# Nanobody binding at a mixed surface on a DUF1971 domain protein

The site on this DUF1971 domain-containing protein from Sphingomonadales posed a problem of mixed chemistry. Greasy side chains sat among charges of both signs, spread over strands, loops and a short helix. A binder had to cover the nonpolar parts without stranding the polar ones.

Target sequence: MTEPYKSTPEFDQDSLPDALRKAHSTKEGVWGLLVVGKGAVRLVFHEPRREVSVRPGQPAVIPPQAVHHVETDGPMLMHVEFHTHDPSSAAG

Starting nanobody: QVQLQESGGGLVQPGGSLRLSCAASGLSISDAQMSWYRQAPGKERELVATTYSYRGRTQYADSVKGRFTISRDNAKNTVSLQMNSLKPEDTAVYYCNLFIWRDGDYDEYWGQGTQVTVSS

Modelled complex:
């Protein structure tokens, strides 16, 4: 994993912004990393449609300009990291 | 340039009331999460109340629940905190906070704070 240049505050099921619950994307060249600290969230990509259950220790990569949204199903803690290249590309 | 300006602080007797106001300029608060924080001398800054853009939901710290009411007026671009039944432990500097997600990113802004002193 690379280091992010910016990270959001931690969100819970109530503080998750409206904008993240609706179709949106990152800017060109910006990779998102959805990190869950507690509980789970559902990351939904729109084209092609697919869903990813995101849990602690299993962060999800959001490619630049990919249209997606986040759904919650109960108590959770999450944040989003911003990267200038694919954060999963660091070899273990 | 985004600015937040708090007002309404002051000195009040225990059991009294104050209404804080935060006027935002430079962007609309309609899609923003607006919060009040406070910091007492020698303590960490703590969340007091939040009003979310999502469905008009609000949250309160347990210590103020039932006594404080946060409200927003999107048309006037202001957020307010009605503080009733004030106690000495509510003495603090109160800060307005604006958090907004737009254009694939987020921004956060803070006001300069307004002093609230509850003393007999």
């Amino acid at each position: 994993m690379t280091e992010p240049y910016k990270s959001t505050p931690e969100f819970d099921q109530d503080s998750l912004p409206d904008a993240l619950r609706k179709a949106h994307s990152t800017k060109e060249g910006v990779w998102g990393l959805l990190v869950v600290g507690k509980g789970a969230v559902r990351l939904v990509f729109h084209e092609p449609r697919r869903e990813v259950s995101v849990r602690p220790g299993q962060p999800a990569v959001i490619p630049p300009q990919a249209v997606h949204h986040v759904e919650t199903d109960g108590p959770m803690l999450m944040h989003v990291e911003f990267h200038t290249h694919d954060p999963s590309s660091a070899a273990g | 340039q985004v600015q937040l300006q708090e007002s309404g602080g002051g000195l009040v007797q225990p059991g009294g009331s104050l209404r804080l106001s935060c006027a935002a300029s430079g962007l609309s608060i309609s899609d923003a999460q607006m919060s009040w924080y406070r910091q007492a001398p020698g303590k960490e800054r703590e969340l007091v109340a939040t009003t979310y853009s999502y469905r008009g939901r609000t949250q309160y710290a347990d210590s103020v629940k039932g006594r404080f009411t946060i409200s927003r007026d999107n048309a006037k671009n202001t957020v307010s905190l009605q503080m009733n039944s004030l106690k000495p432990e509510d003495t603090a500097v109160y800060y307005c906070n604006l958090f907004i997600w737009r254009d694939g990113d987020y921004d956060e802004y803070w006001g300069q704070g307004t002093q609230v002193t509850v003393s007999s």

All structures and outcomes here were computed, and none was measured. Residues are numbered sequentially along each chain, with no antibody numbering scheme. Each design was made from the best one so far, the baseline, and compared with it.

Initially, the nanobody's CDR3 laid Phe99, Trp101 and Tyr106 across target residues including Pro9, Phe11, Leu20 and Phe82, and its Asp105 formed a salt bridge with target Lys6. In CDR2, Tyr52, Tyr54 and Arg57 met the target between Asp14 and Arg21.

## The CDR1 edge and the CDR3 aromatics

When the mutation of glutamine 33 to leucine was modeled, the complex was destabilized. Gln33, in CDR1, had only grazed target Ser15, and the variant had no reliable pose. So faint a contact did not explain the loss.

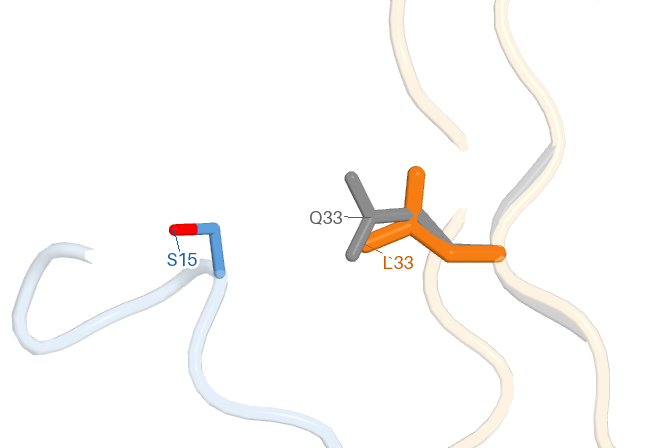
Glutamine 33 to leucine near target Ser15, laid onto the baseline pose, with the old side chain gray, the new one orange and target residues blue. Dashes in these pictures mark polar contacts in a single prediction; only those that persist from model to model count as bonds in the text.

The likely effect of mutating tryptophan 101 to tyrosine, aspartate 103 to glycine and aspartate 105 to glutamate was much weaker predicted binding. Trp101 had covered target Thr8, Ala19, Leu20 and Phe82, while Asp103 had brushed target Lys27. The variant could not be placed confidently, although glutamate kept the charge that had paired with target Lys6.

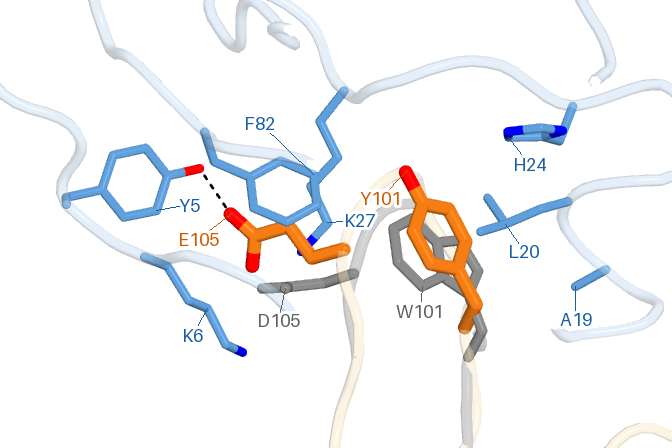
Tryptophan 101 to tyrosine and aspartate 105 to glutamate, with target Lys6, Ala19, Leu20 and Phe82.

Mutating tyrosine 52 to leucine and tyrosine 106 to arginine pushed predicted binding sharply downward. Tyr52 had rested on target Asp14 and Ser15, and Tyr106 on target Lys6 through Pro9 and Phe82. No dependable pose remained, perhaps because a flat ring had given way to a positive charge beside that lysine.

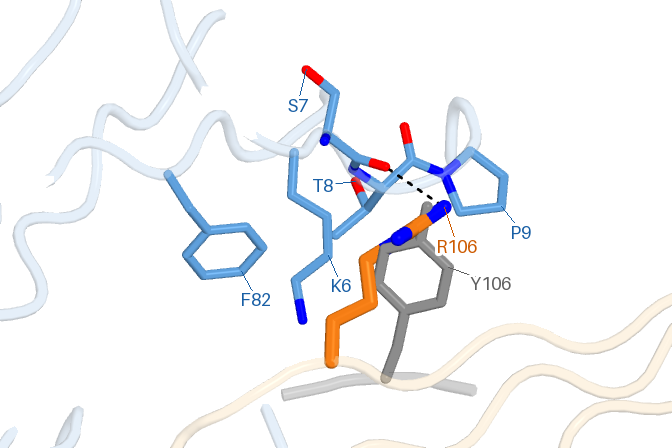
Tyrosine 106 to arginine, with target Lys6 through Pro9 and Phe82.

Mutating arginine 57 to glycine, tyrosine 106 to phenylalanine and glutamate 108 to tyrosine was predicted to favor binding. Gly57 gave up the salt bridge to target Asp14. Phe106 lost the hydrogen bond to the target Ser7 backbone but kept the packing and the backbone bond to Lys6. Tyr108 lay against target Pro9, where glutamate had made no lasting contact. Aromatic rings pair well with proline, which may have offset the losses. All three mutations entered the baseline.

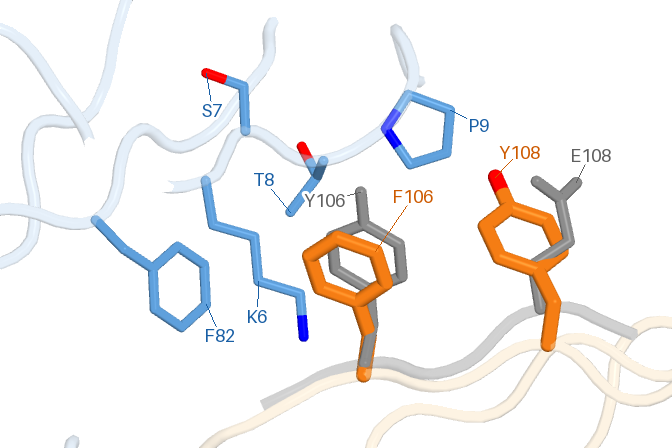
Tyrosine 106 to phenylalanine and glutamate 108 to tyrosine, with target Lys6 through Pro9 and Phe82.

## The target helix and the Pro9 patch

Changing tyrosine 54 to leucine and tryptophan 101 to tyrosine increased the computed affinity. The pose shifted, and Leu54 lay against target Asp18 and Lys22, where tyrosine had met Asp18 and Arg21. Tyr101 kept target Leu20, traded the tryptophan's other contacts for His24, and hydrogen-bonded to the Ser25 backbone. The nanobody's Gln33 gained bonds to the backbone of target Ser15 and Asp18, and its Asp31 no longer sat near the like charge of Asp18. The gain may have come from this whole rearrangement. Both mutations were carried forward.

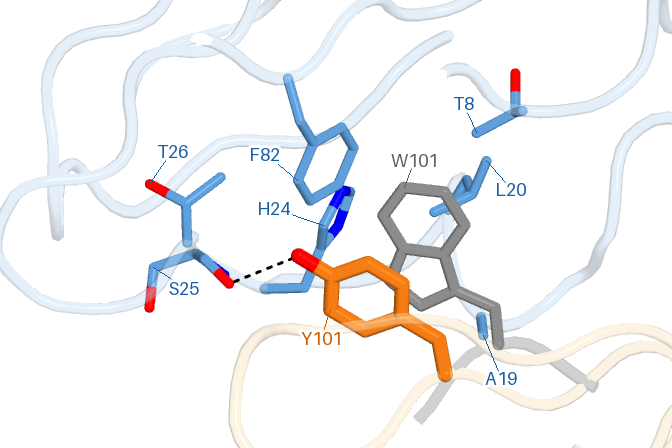
Tryptophan 101 to tyrosine, with target Leu20, His24, Ser25 and Phe82.

The variant with tyrosine 52 to asparagine, phenylalanine 106 to glutamine and tyrosine 108 to leucine was severely impaired in predicted binding. It removed rings from target Asp18, from the patch around Thr8 and Phe82, and from Pro9. The lost packing plausibly explained why no clear pose emerged.

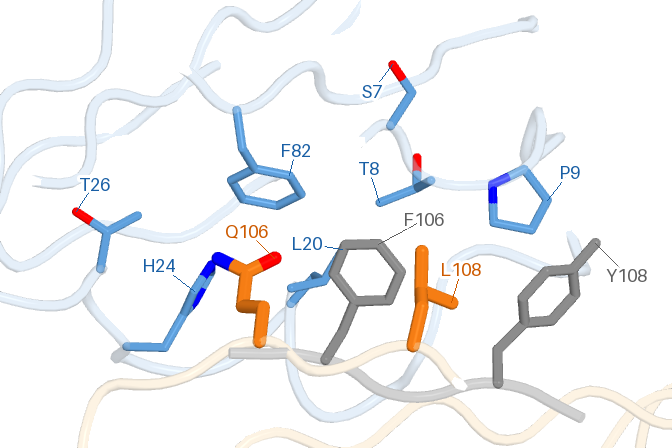
Phenylalanine 106 to glutamine and tyrosine 108 to leucine, with target Ser7, Thr8, Pro9 and Phe82.

When aspartate 105 to asparagine and tyrosine 108 to leucine were modeled, the complex was strongly destabilized and its arrangement became uncertain. Neutral asparagine could not keep the salt bridge to target Lys6, and leucine offered target Pro9 no flat face. Either could have been responsible.

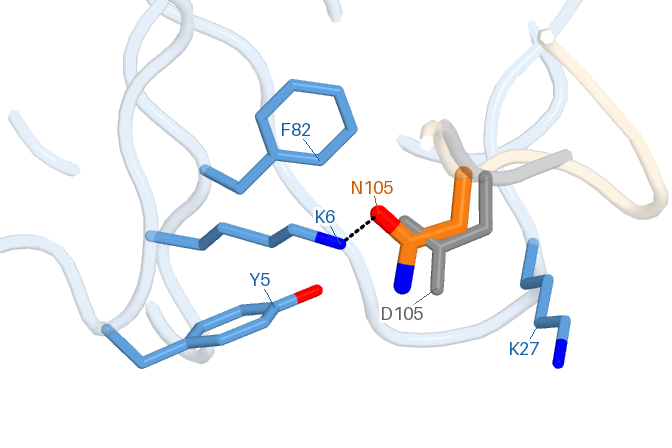
Aspartate 105 to asparagine, with target Lys6, Lys27 and Phe82.

The expected effect of tyrosine 52 to serine, glycine 104 to serine and tyrosine 108 to phenylalanine was far weaker binding. Ser52 lost both the packing on target Asp18 and the bond to the Asp14 backbone. Ser104, like glycine, only skimmed target Ser25 through Lys27. Phe108 spread over target Lys6 through Pro9, but the nanobody's Tyr101 left Leu20. Wider contact at one ring apparently did not repay the losses elsewhere.

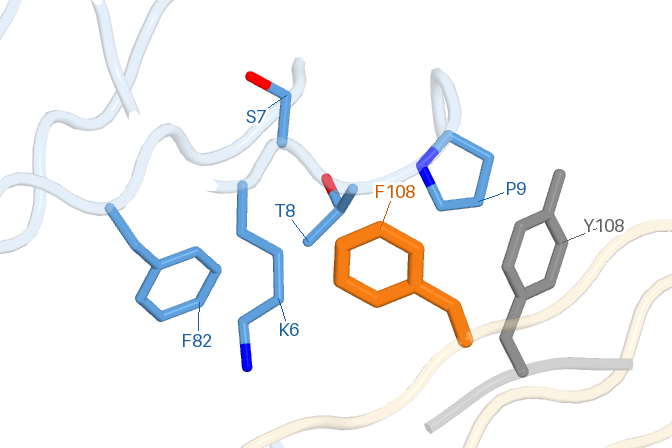
Tyrosine 108 to phenylalanine, with target Lys6 through Pro9 and Phe82.

Mutating arginine 55 to proline, tyrosine 101 to isoleucine and phenylalanine 106 to tyrosine drove modeled binding far down, leaving no trustworthy pose. Arg55 had scarcely reached target Asp18, but proline could have constrained CDR2. Isoleucine lacked the ring and hydroxyl that Tyr101 had offered target Leu20, His24 and Ser25. Tyr106 merely restored the starting residue.

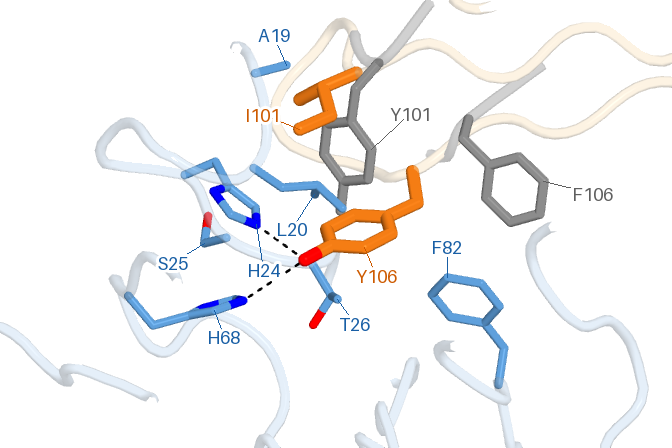
Phenylalanine 106 to tyrosine and tyrosine 101 to isoleucine, with target Leu20, His24, Ser25 and Phe82.

Mutating tyrosine 108 to glutamate was predicted to disfavor binding strongly. The glutamate hardly reached target Pro9, and the nanobody's framework Leu47 lost target Asp14 and Ser15. This lone reversion suggested that the ring on Pro9 had contributed to the earlier gain from three mutations.

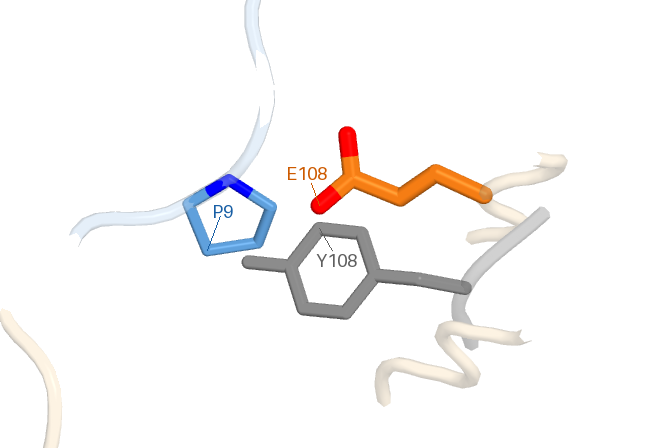
Tyrosine 108 to glutamate, with target Pro9.

## CDR3 between Phe11, Leu20 and Lys6

Changing tyrosine 101 to asparagine greatly decreased the predicted affinity, and no pose was convincing. Asparagine could still donate hydrogen bonds, but was probably too short and polar to cover target Leu20 and His24 while reaching Ser25.

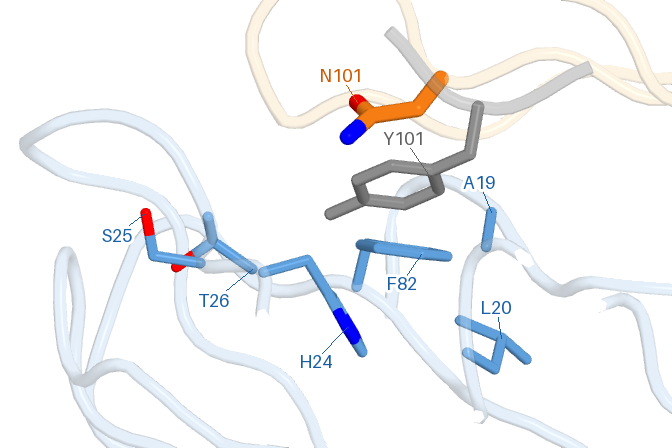
Tyrosine 101 to asparagine, with target Leu20, His24 and Ser25.

The variant with glutamine 59 to leucine, tyrosine 101 to phenylalanine and aspartate 105 to phenylalanine was heavily impaired in computed binding. It removed polar groups facing target Asp14, the Ser25 backbone and Lys6, respectively. With no settled pose, the extra hydrophobic surface seemed a poor trade.

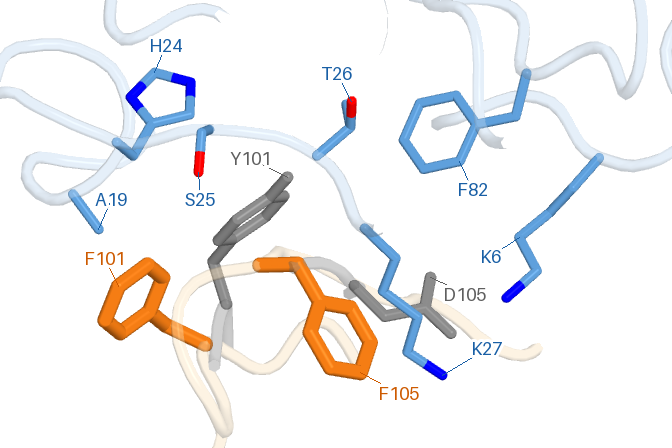
Tyrosine 101 and aspartate 105 each to phenylalanine, with target Lys6, His24, Ser25 and Lys27.

When phenylalanine 99 to threonine and glycine 104 to tyrosine were modeled, the complex was greatly destabilized and could not be positioned reliably. Threonine was probably too small to span target Pro9, Phe11 and Pro17 as Phe99 had. Tyrosine may also have crowded the target's Ser25 to Lys27 loop, which glycine had just skirted.

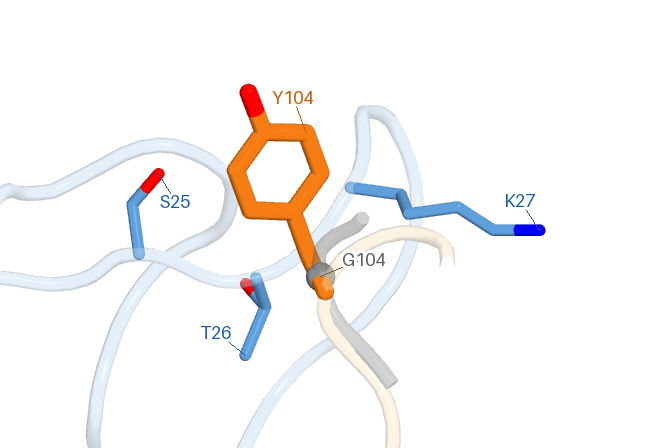
Glycine 104 to tyrosine, with target Ser25, Thr26 and Lys27.

The predicted effect of phenylalanine 99 to serine and aspartate 105 to tyrosine was much weaker binding. The pair removed both the ring on the target's Phe11 patch and the counter-charge to its Lys6, and the binding mode became unclear.

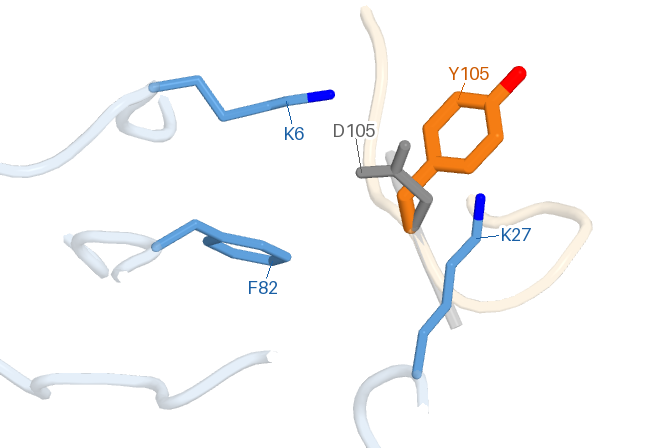
Aspartate 105 to tyrosine, laid onto the baseline pose, with target Lys6, Lys27 and Phe82.

## CDR1, CDR2 and the neighboring CDR3 contacts

Mutating glutamine 33 to leucine on this baseline pushed predicted binding upward. Leu33 gave up the bonds to the backbone of target Ser15 and Asp18 and the packing on Pro17, and only lightly touched Phe11. The pose shifted, bringing the nanobody's Tyr52 onto target Ser15, Arg55 onto Arg21, and Phe99 onto Thr8. The benefit therefore seemed indirect, and it depended on context, since the same mutation had hurt the starting design. Leu33 joined the baseline.

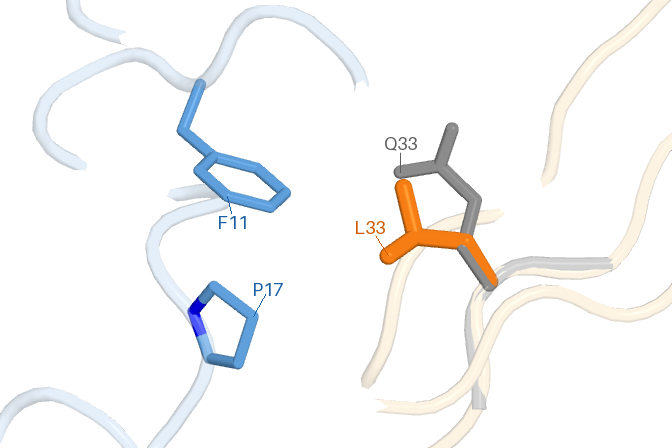
Glutamine 33 to leucine, with the old binder laid onto the new pose and target Phe11 and Pro17 drawn.

Mutating tyrosine 52 to proline, glycine 104 to serine and aspartate 105 to histidine was computed to disfavor binding heavily. No credible pose survived the removal of the ring on target Ser15 and the acid facing Lys6. Proline and serine could also have altered the shapes of their loops.

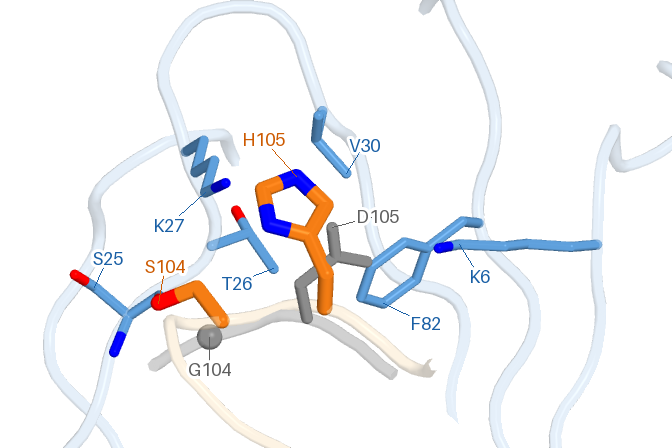
Aspartate 105 to histidine and glycine 104 to serine, laid onto the baseline pose, with target Lys6 and Ser25 through Lys27.

Changing tyrosine 52 to arginine, arginine 55 to tyrosine and phenylalanine 99 to asparagine sharply decreased the expected affinity, and the pose was undetermined. Arg55 had by then formed a salt bridge with target Asp18 and a bond to the Leu16 backbone. An arginine in place of the ring on target Ser15 apparently could not compensate, at least while Phe99 was also lost from target Thr8, Pro9 and Phe11.

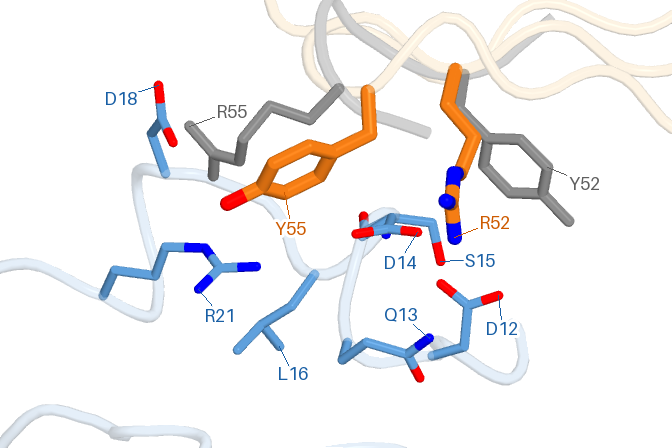
Tyrosine 52 to arginine and arginine 55 to tyrosine, laid onto the baseline pose, with target Asp14, Ser15, Leu16, Asp18 and Arg21.

The variant with tyrosine 101 to tryptophan, aspartate 105 to glutamine and phenylalanine 106 to histidine was greatly impaired in predicted binding and lacked a firm pose. It enlarged the ring on target Thr8, Ala19 and Leu20, removed the charge facing Lys6, and set a more polar ring against Phe82. Their separate effects were unresolved.

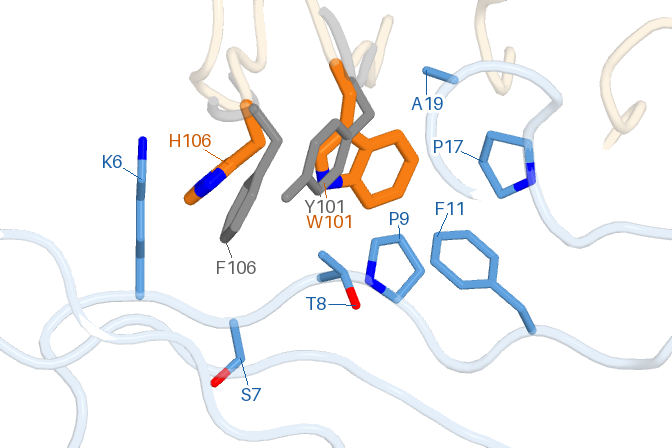
Phenylalanine 106 to histidine and tyrosine 101 to tryptophan, with target Lys6 through Pro9, Phe11 and Ala19.

## The interface as a whole

The best design carried Leu33, Leu54, Gly57, Tyr101, Phe106 and Tyr108. It was predicted to bind far better than the start, though its modeled interface was only moderately certain.

Best sequence: QVQLQESGGGLVQPGGSLRLSCAASGLSISDALMSWYRQAPGKERELVATTYSLRGGTQYADSVKGRFTISRDNAKNTVSLQMNSLKPEDTAVYYCNLFIYRDGDFDYYWGQGTQVTVSS

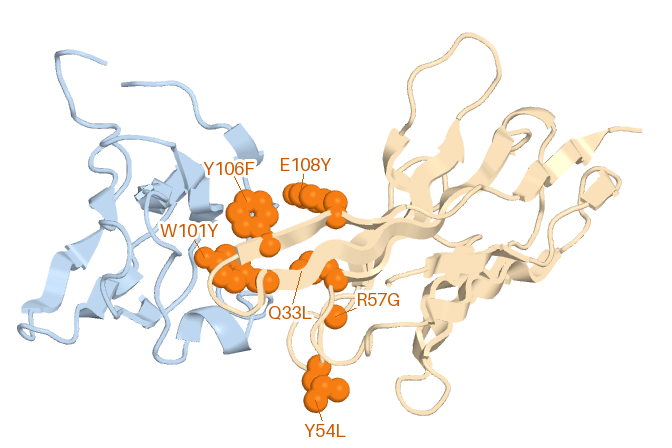
The final complex, with the target pale blue, the binder pale orange and side chains that differ from the start as orange spheres.

The predictions favored a group of CDR3 rings: Phe99 on target Pro9 and Phe11, Tyr101 on Ala19 and Leu20, Phe106 on Lys6 through Thr8 and Phe82, and Tyr108 on Pro9 with a hydrogen bond to the Ser7 backbone. The clearest evidence was at 101 and 108, where a single smaller, polar replacement was very costly.

Around those rings, the predictions favored Asp105 opposite target Lys6, Arg55 opposite target Asp18 despite the nearby Arg21, Tyr52 against target Ser15, and glycine at 104. Every design that altered these, or Phe99, fared far worse, though always alongside other mutations. Leucine at 33 helped only after the other gains were in place. The main things to avoid were small or polar side chains at the ring positions and the loss of either salt bridge.